The starting design was a nanobody, a single-domain antibody of 126 residues, placed against a thioredoxin-like fold domain-containing protein from Betaproteobacteria. Both chains are numbered sequentially as shown, not by an antibody scheme.

Target sequence: MRPPLPVALLFTTSGCPHCPGVKAALNTLLQEGAIASLETADASDDAKRAQALGVKSVPWFRIGEFEFEGAMTLGEMRMWATRAASASGLRDYFFEMLKSGRRGKVEDMIRADPQRSIALVDLMRDPEASMAIRLGIGAVLEEFQGSAIAAPMTPKLAELLHDPDPRNRADAAHFLSLIGDAEALKLLRGCLDHPDPEVREIAYDALSNPPS
Starting nanobody sequence: QVQLQESGGGLVQAGGSLRLSCAASERVLRHVGMGWFRQGPGKEREFAAAISRVGRTTYYADSVKGRFTISRDNDKNTVYLQMNSLKPDDTAVYYCAALATGTLDSLRPQEEYDYWGQGTQVTVSS

The structures and outcomes alike were computed rather than measured, so real binding effects may differ from those given here.

The nanobody sat on a mostly helical surface of the target, which offered a greasy patch (Met131, Leu135), several acids (Glu142, Asp171, Glu198, Glu201, Asp205) and the basic residues Arg134 and Arg167. The first binding loop (CDR1) placed Val28 and Val32 on the greasy patch, while Arg30 and His31 reached the target's Glu142. In the second loop (CDR2), Arg53 formed a salt bridge with Asp171, and Ser52, Val54, Arg56 and Thr57 gathered around Glu201. The third loop (CDR3) rested Ala100, Asp114 and Tyr115 on Met131 and Thr101 on Arg167. Each step below introduced one or two swaps into the incumbent, the best design so far.

Step 1 combined Val54→Gly in CDR2 with Thr101→Ser in CDR3. Val54 had lain against the target's Glu201, Ile202 and Asp205, and Thr101 against its Arg167. The pair may render the binder less potent at binding the target than the incumbent, which was kept. Gly54 only grazed Asp205, while Ser101 still met Arg167. Loss of the valine side chain probably contributed, but the swaps were not separated.

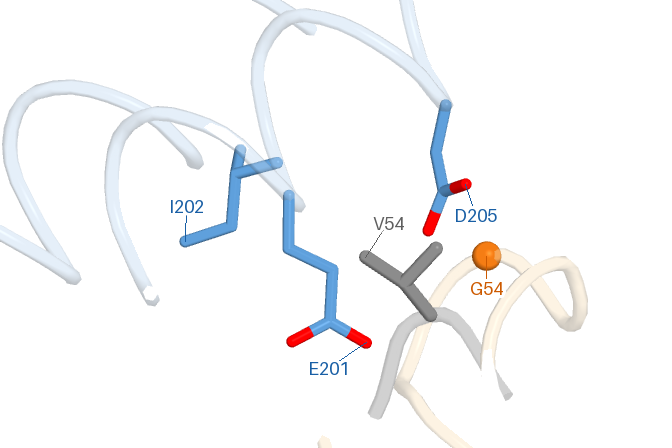
Val54→Gly beside the target's Glu201, Ile202 and Asp205, with the old side chain in gray, the new residue in orange and target residues in blue. Throughout, dashed lines are the polar contacts of just the one model drawn; the text follows the consensus of the predictions, so the two can differ.

Step 2 was His31→Asn in CDR1. His31 had rested on the target's Gly138 and Glu142 and hydrogen-bonded to Glu142 and His174. Compared with the incumbent, the swap was predicted to reduce affinity for the target greatly, and it was dropped. The model could not place the variant reliably, so its contacts cannot be read. Asparagine is smaller and lacks the aromatic ring, which may be why it was a poor substitute.

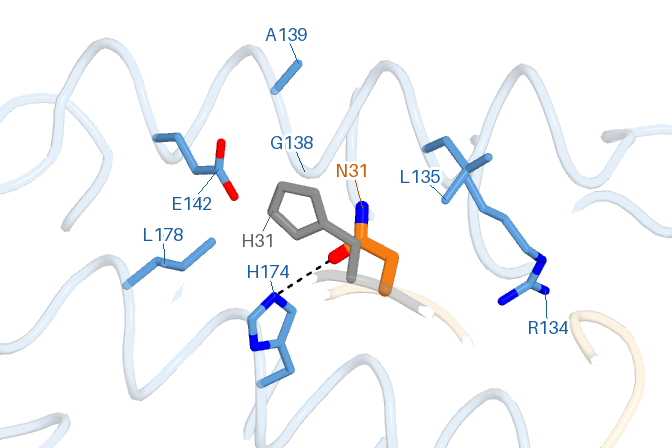
His31→Asn near the target's Arg134, Leu135, Gly138, Ala139, Glu142, His174 and Leu178.

Step 3 was Thr103→Ser in CDR3. Thr103 had made only slight contact with the target's Pro166, Arg167, Ala170 and Glu198. The logged outcome for Thr103→Ser was a binder likely on par with the incumbent, which stayed in place. Ser103 kept a light touch on Glu198 alone. The two side chains are both small and carry a hydroxyl, and there was little contact to lose.

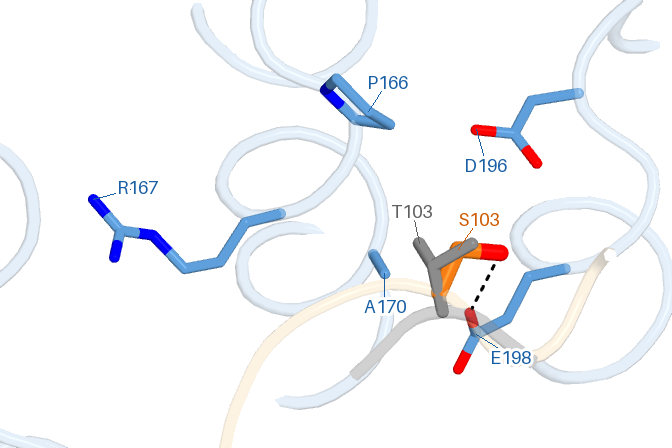
Thr103→Ser near the target's Pro166, Arg167, Ala170, Asp196 and Glu198.

Step 4 was Thr101→Val in CDR3, at the position resting on the target's Arg167. The swap may render the binder more potent at binding the target than the incumbent, and it was carried forward. Val101 still lay against Arg167. Elsewhere, His31 gained contact with Leu178, Ala100 with Leu135 and Thr103 with Pro166, while Arg56 lost a backbone hydrogen bond to Glu201. Valine is close to threonine in size but less polar, which may suit this contact better.

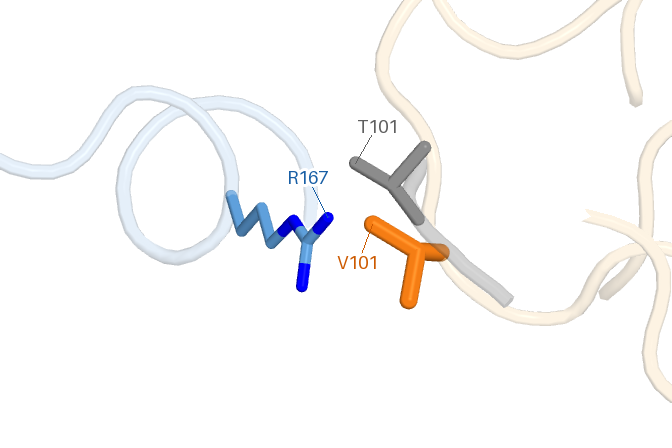
Thr101→Val beside the target's Arg167.

Step 5 was Arg30→Asn in CDR1. Arg30 had formed a salt bridge with the target's Glu142, lain against Glu142 and Leu178, and hydrogen-bonded to Gln145. Compared with the incumbent, the swap was predicted to reduce affinity for the target, and it was not kept. Asn30 hydrogen-bonded to Glu142 and, through its backbone, to His174. Asparagine is uncharged, so the salt bridge was gone, and the new hydrogen bonds apparently did not make up for it.

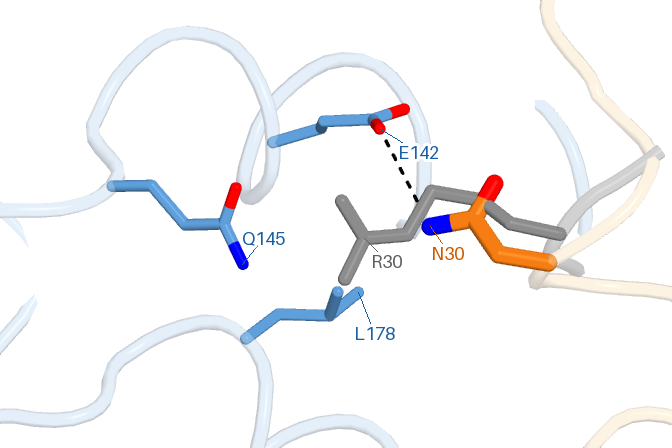
Arg30→Asn near the target's Glu142, Gln145 and Leu178.

Step 6 returned to position 103 with Thr103→Tyr. In the incumbent, Thr103 lay against the target's Pro166 and Arg167 and hydrogen-bonded to Glu198 through its backbone. The logged outcome for Thr103→Tyr was a binder likely looser than the incumbent, which was retained. Tyr103 kept the backbone hydrogen bond but rested on Glu198 instead of Pro166 and Arg167, and Ala100 lost Leu135. The bulk of tyrosine may fit poorly here.

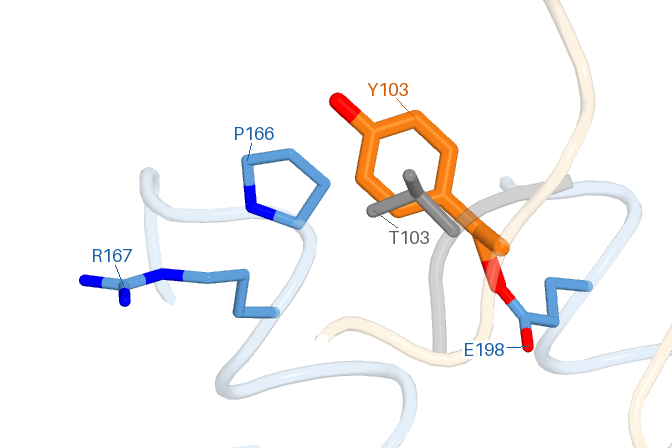
Thr103→Tyr near the target's Pro166, Arg167 and Glu198.

Step 7 was Tyr115→His, near the end of CDR3, where the tyrosine lay against the target's Met131. The swap may render the binder equally potent at binding the target, and the incumbent was left unchanged. His115 also lay against Met131. Val28 gained contact with Leu135 and Val101 with Arg134, while Thr57 lost a backbone hydrogen bond to Glu201. Both side chains are aromatic, which may explain why the contact survived.

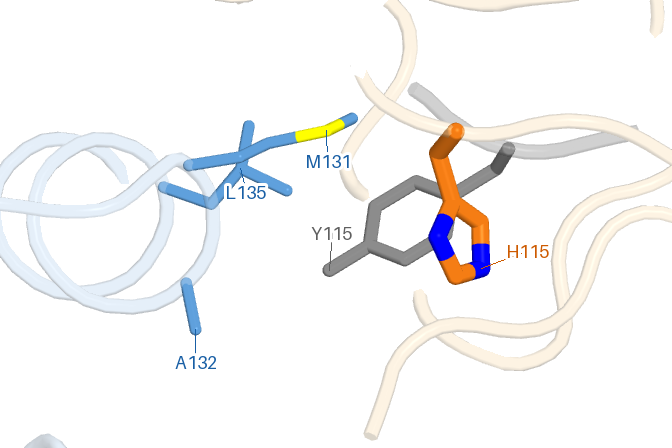
Tyr115→His near the target's Met131, Ala132 and Leu135.

Step 8 combined Leu104→Phe and Asp114→Lys, both in CDR3. Leu104 had rested on the target's Pro197 and Glu198, with a backbone hydrogen bond to Glu198, and Asp114 had lain against Met131. Compared with the incumbent, the pair was predicted to reduce affinity for the target, and neither swap was kept. Phe104 held only the backbone hydrogen bond, and Lys114 still touched Met131. The larger ring may have fitted less well than leucine, but the charge reversal at 114 could equally have contributed.

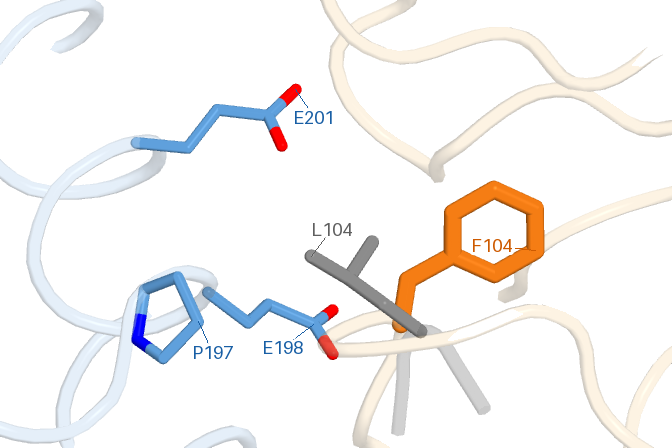
Leu104→Phe near the target's Pro197, Glu198 and Glu201.

Step 9 combined Ala100→Phe and Val101→Trp in CDR3. Ala100 had rested on the target's Met131 and Leu135, and Val101 on Arg167. The logged outcome for the pair was a binder likely tighter than the incumbent, and both swaps were carried forward. Phe100 lay against Ser130, Met131 and Arg134. Trp101 covered Arg134 and Arg167 and hydrogen-bonded to Asp171. Two large aromatic side chains offered more surface for contact, though this step cannot say which mattered more.

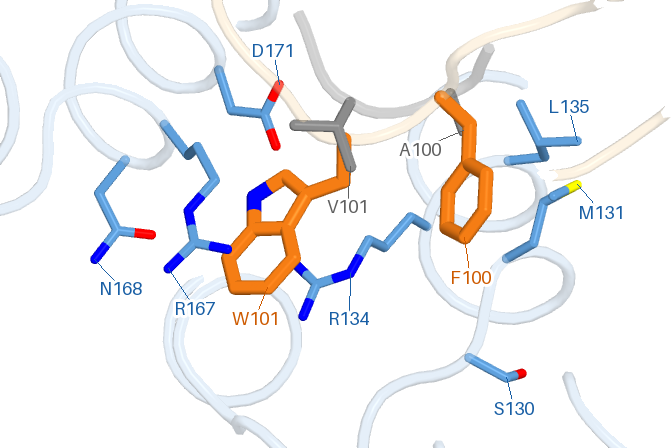
Ala100→Phe and Val101→Trp near the target's Ser130, Met131, Arg134, Leu135, Arg167, Asn168 and Asp171.

Step 10 was Arg53→Leu in CDR2. Arg53 had formed salt bridges with the target's Asp171 and Glu198 and lain against His174. The swap may render the binder much less potent at binding the target than the incumbent, which was kept. Leu53 touched only His174. Arg56 also lost a salt bridge with Asp205, and Trp101 its hydrogen bond to Asp171. Leucine cannot pair with acids, which probably accounts for much of the drop.

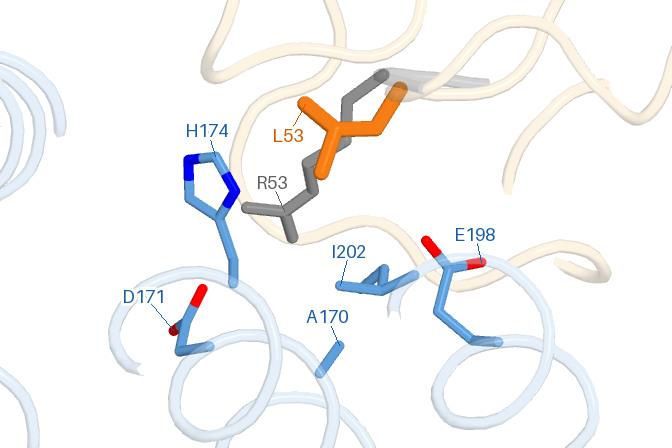
Arg53→Leu near the target's Ala170, Asp171, His174, Glu198 and Ile202.

Step 11 was Val32→Asp in CDR1, where the valine made slight contact with the target's Leu135. Compared with the incumbent, the swap was predicted to reduce affinity for the target greatly, and it was rejected. The variant's placement was too uncertain for its contacts to be read. A negative charge beside a greasy leucine is unfavorable, a plausible cause, although the small original contact does not by itself explain so large a loss.

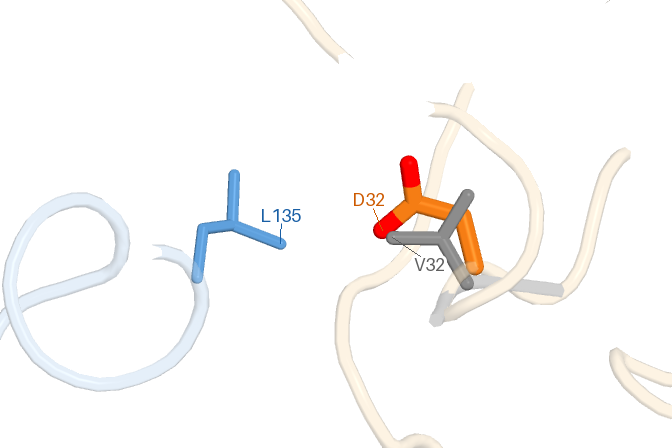
Val32→Asp beside the target's Leu135, with the variant laid onto the earlier design's pose.

Step 12 was Trp101→Thr, restoring the starting residue while Phe100 stayed. Trp101 had covered the target's Arg134 and Arg167 and hydrogen-bonded to Asp171. The logged outcome for Trp101→Thr was a binder likely looser than the incumbent, which remained in place. Thr101 only brushed Met131 and Arg167, and Phe100 lost Ser130. The small side chain probably left much of the tryptophan's contact surface empty.

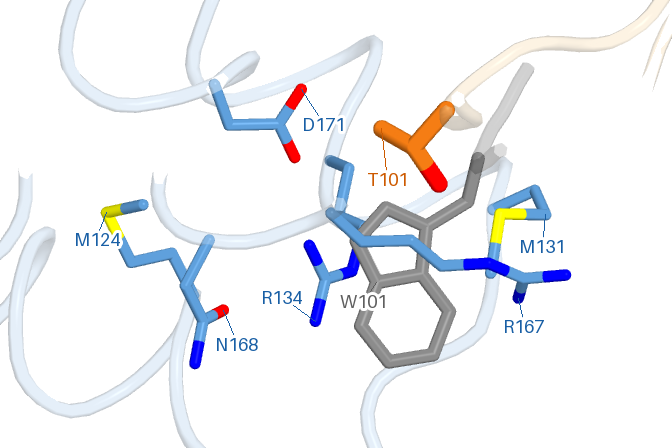
Trp101→Thr near the target's Met124, Met131, Arg134, Arg167, Asn168 and Asp171.

Step 13 was Arg53→Lys, at the position holding salt bridges with the target's Asp171 and Glu198 and resting on His174. The swap may render the binder less potent at binding the target than the incumbent, which was unchanged. Lys53 kept His174 but formed neither salt bridge, and Phe100 lost Ser130 and Arg134. Since lysine is also positively charged, charge alone seems not to have been enough here.

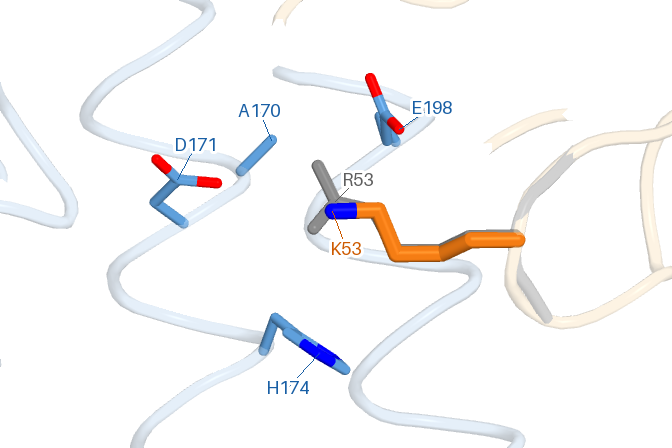
Arg53→Lys near the target's Ala170, Asp171, His174 and Glu198.

Step 14 was Phe100→Val in CDR3, where the phenylalanine lay against the target's Ser130, Met131 and Arg134. Compared with the incumbent, the swap was predicted to enhance affinity for the target, and it was carried forward. Val100 rested on Met131 and Leu135. Trp101 gained Met131 but lost its hydrogen bond to Asp171, and Tyr115 gained Leu135. A smaller nonpolar side chain may suit the greasy patch better beside Trp101.

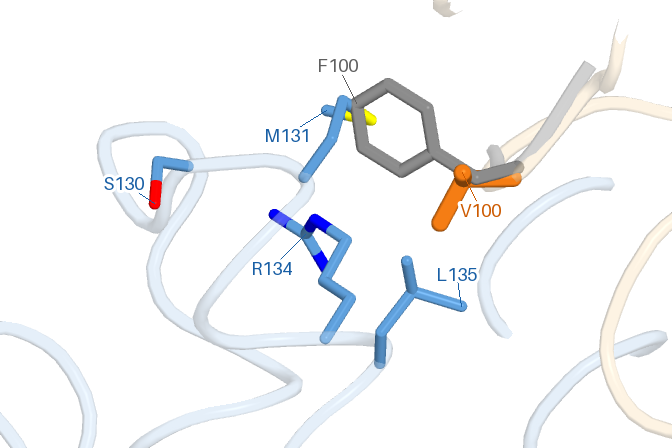
Phe100→Val near the target's Ser130, Met131, Arg134 and Leu135.

Step 15 was Trp101→Val, with Val100 now alongside. Trp101 had lain against the target's Met131, Arg134 and Arg167. The logged outcome for Trp101→Val was a binder likely looser than the incumbent, which was kept. Val101 still met Met131 and Arg167 but not Arg134, and Thr103 lost Arg167. The smaller, non-aromatic side chain probably covered less of the target.

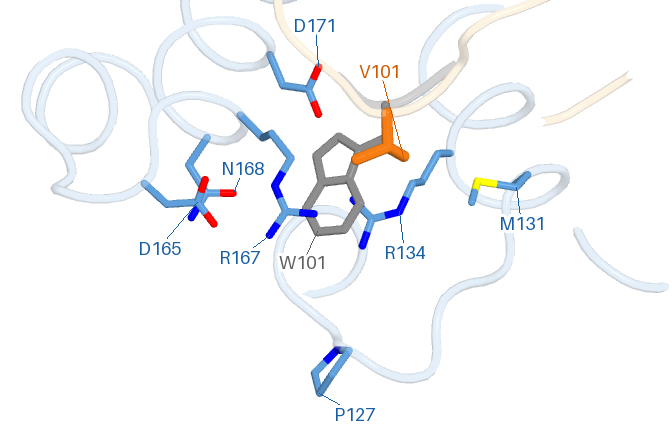
Trp101→Val near the target's Pro127, Met131, Arg134, Asp165, Arg167, Asn168 and Asp171.

Step 16 was Val54→Thr in CDR2, where the valine rested on the target's Glu201, Ile202 and Asp205. The swap may render the binder equally potent at binding the target, and the incumbent stood. Thr54 kept all three contacts and added a hydrogen bond to Glu201, while Leu104 lost Pro197. The similar size of the two side chains may explain the small effect.

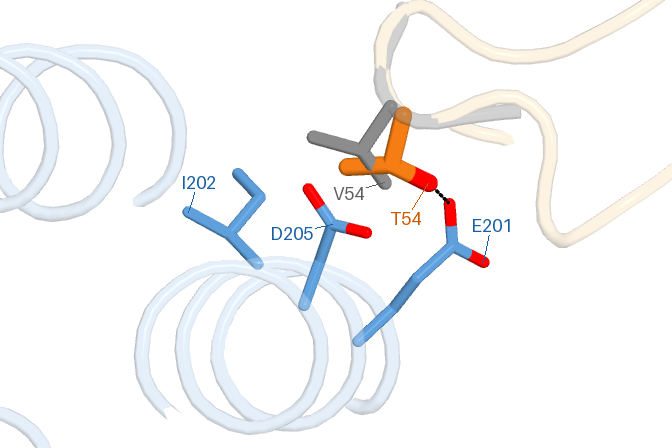
Val54→Thr near the target's Glu201, Ile202 and Asp205.

The overall best was therefore the design from step 14, which differed from the start by Ala100→Val and Thr101→Trp and was predicted to bind far more tightly.

Final nanobody sequence: QVQLQESGGGLVQAGGSLRLSCAASERVLRHVGMGWFRQGPGKEREFAAAISRVGRTTYYADSVKGRFTISRDNDKNTVYLQMNSLKPDDTAVYYCAALVWGTLDSLRPQEEYDYWGQGTQVTVSS

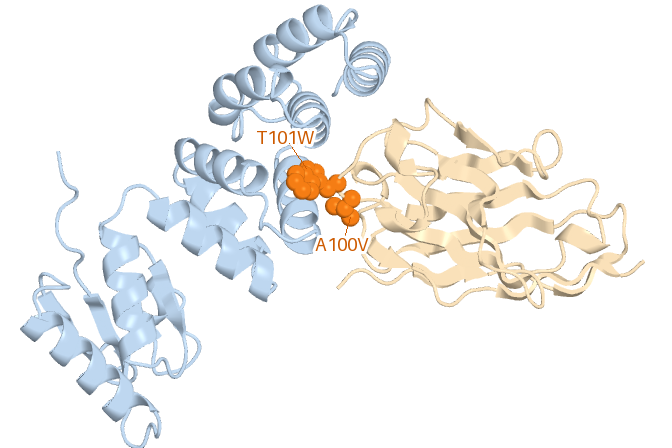
The whole final complex, with the target in pale blue, the binder in pale orange and the side chains that differ from the start as orange spheres.

Taken together, the predictions favor a binder that matches this target's mix of greasy and charged surface. Near Met131 and Leu135 they favor nonpolar side chains: valine at 32, where aspartate was strongly disfavored, and valine at 100, which did better than phenylalanine beside Trp101. Alanine and valine at 100 were never compared directly. Position 101 favors a broad aromatic side chain over Met131, Arg134 and Arg167, since tryptophan outdid both threonine and valine there.

The acids call for arginine: at 30 to pair with Glu142, and at 53 to pair with Asp171 and Glu198, where even lysine fell short. His31, which met Glu142 and His174, is best left alone, as asparagine there was strongly disfavored. Position 54 accepts valine or threonine against Glu201, Ile202 and Asp205. Glycine there appeared only in a weaker pair, so its own cost is unproven.

Position 103 favors a small side chain, with serine tolerated and tyrosine not, and position 115 accepts tyrosine or histidine on Met131. Leu104 and Asp114 are safest unchanged, although their swaps were tried only together. The main things to avoid are losing the arginines, placing a negative charge at 32 and shrinking the side chain at 101.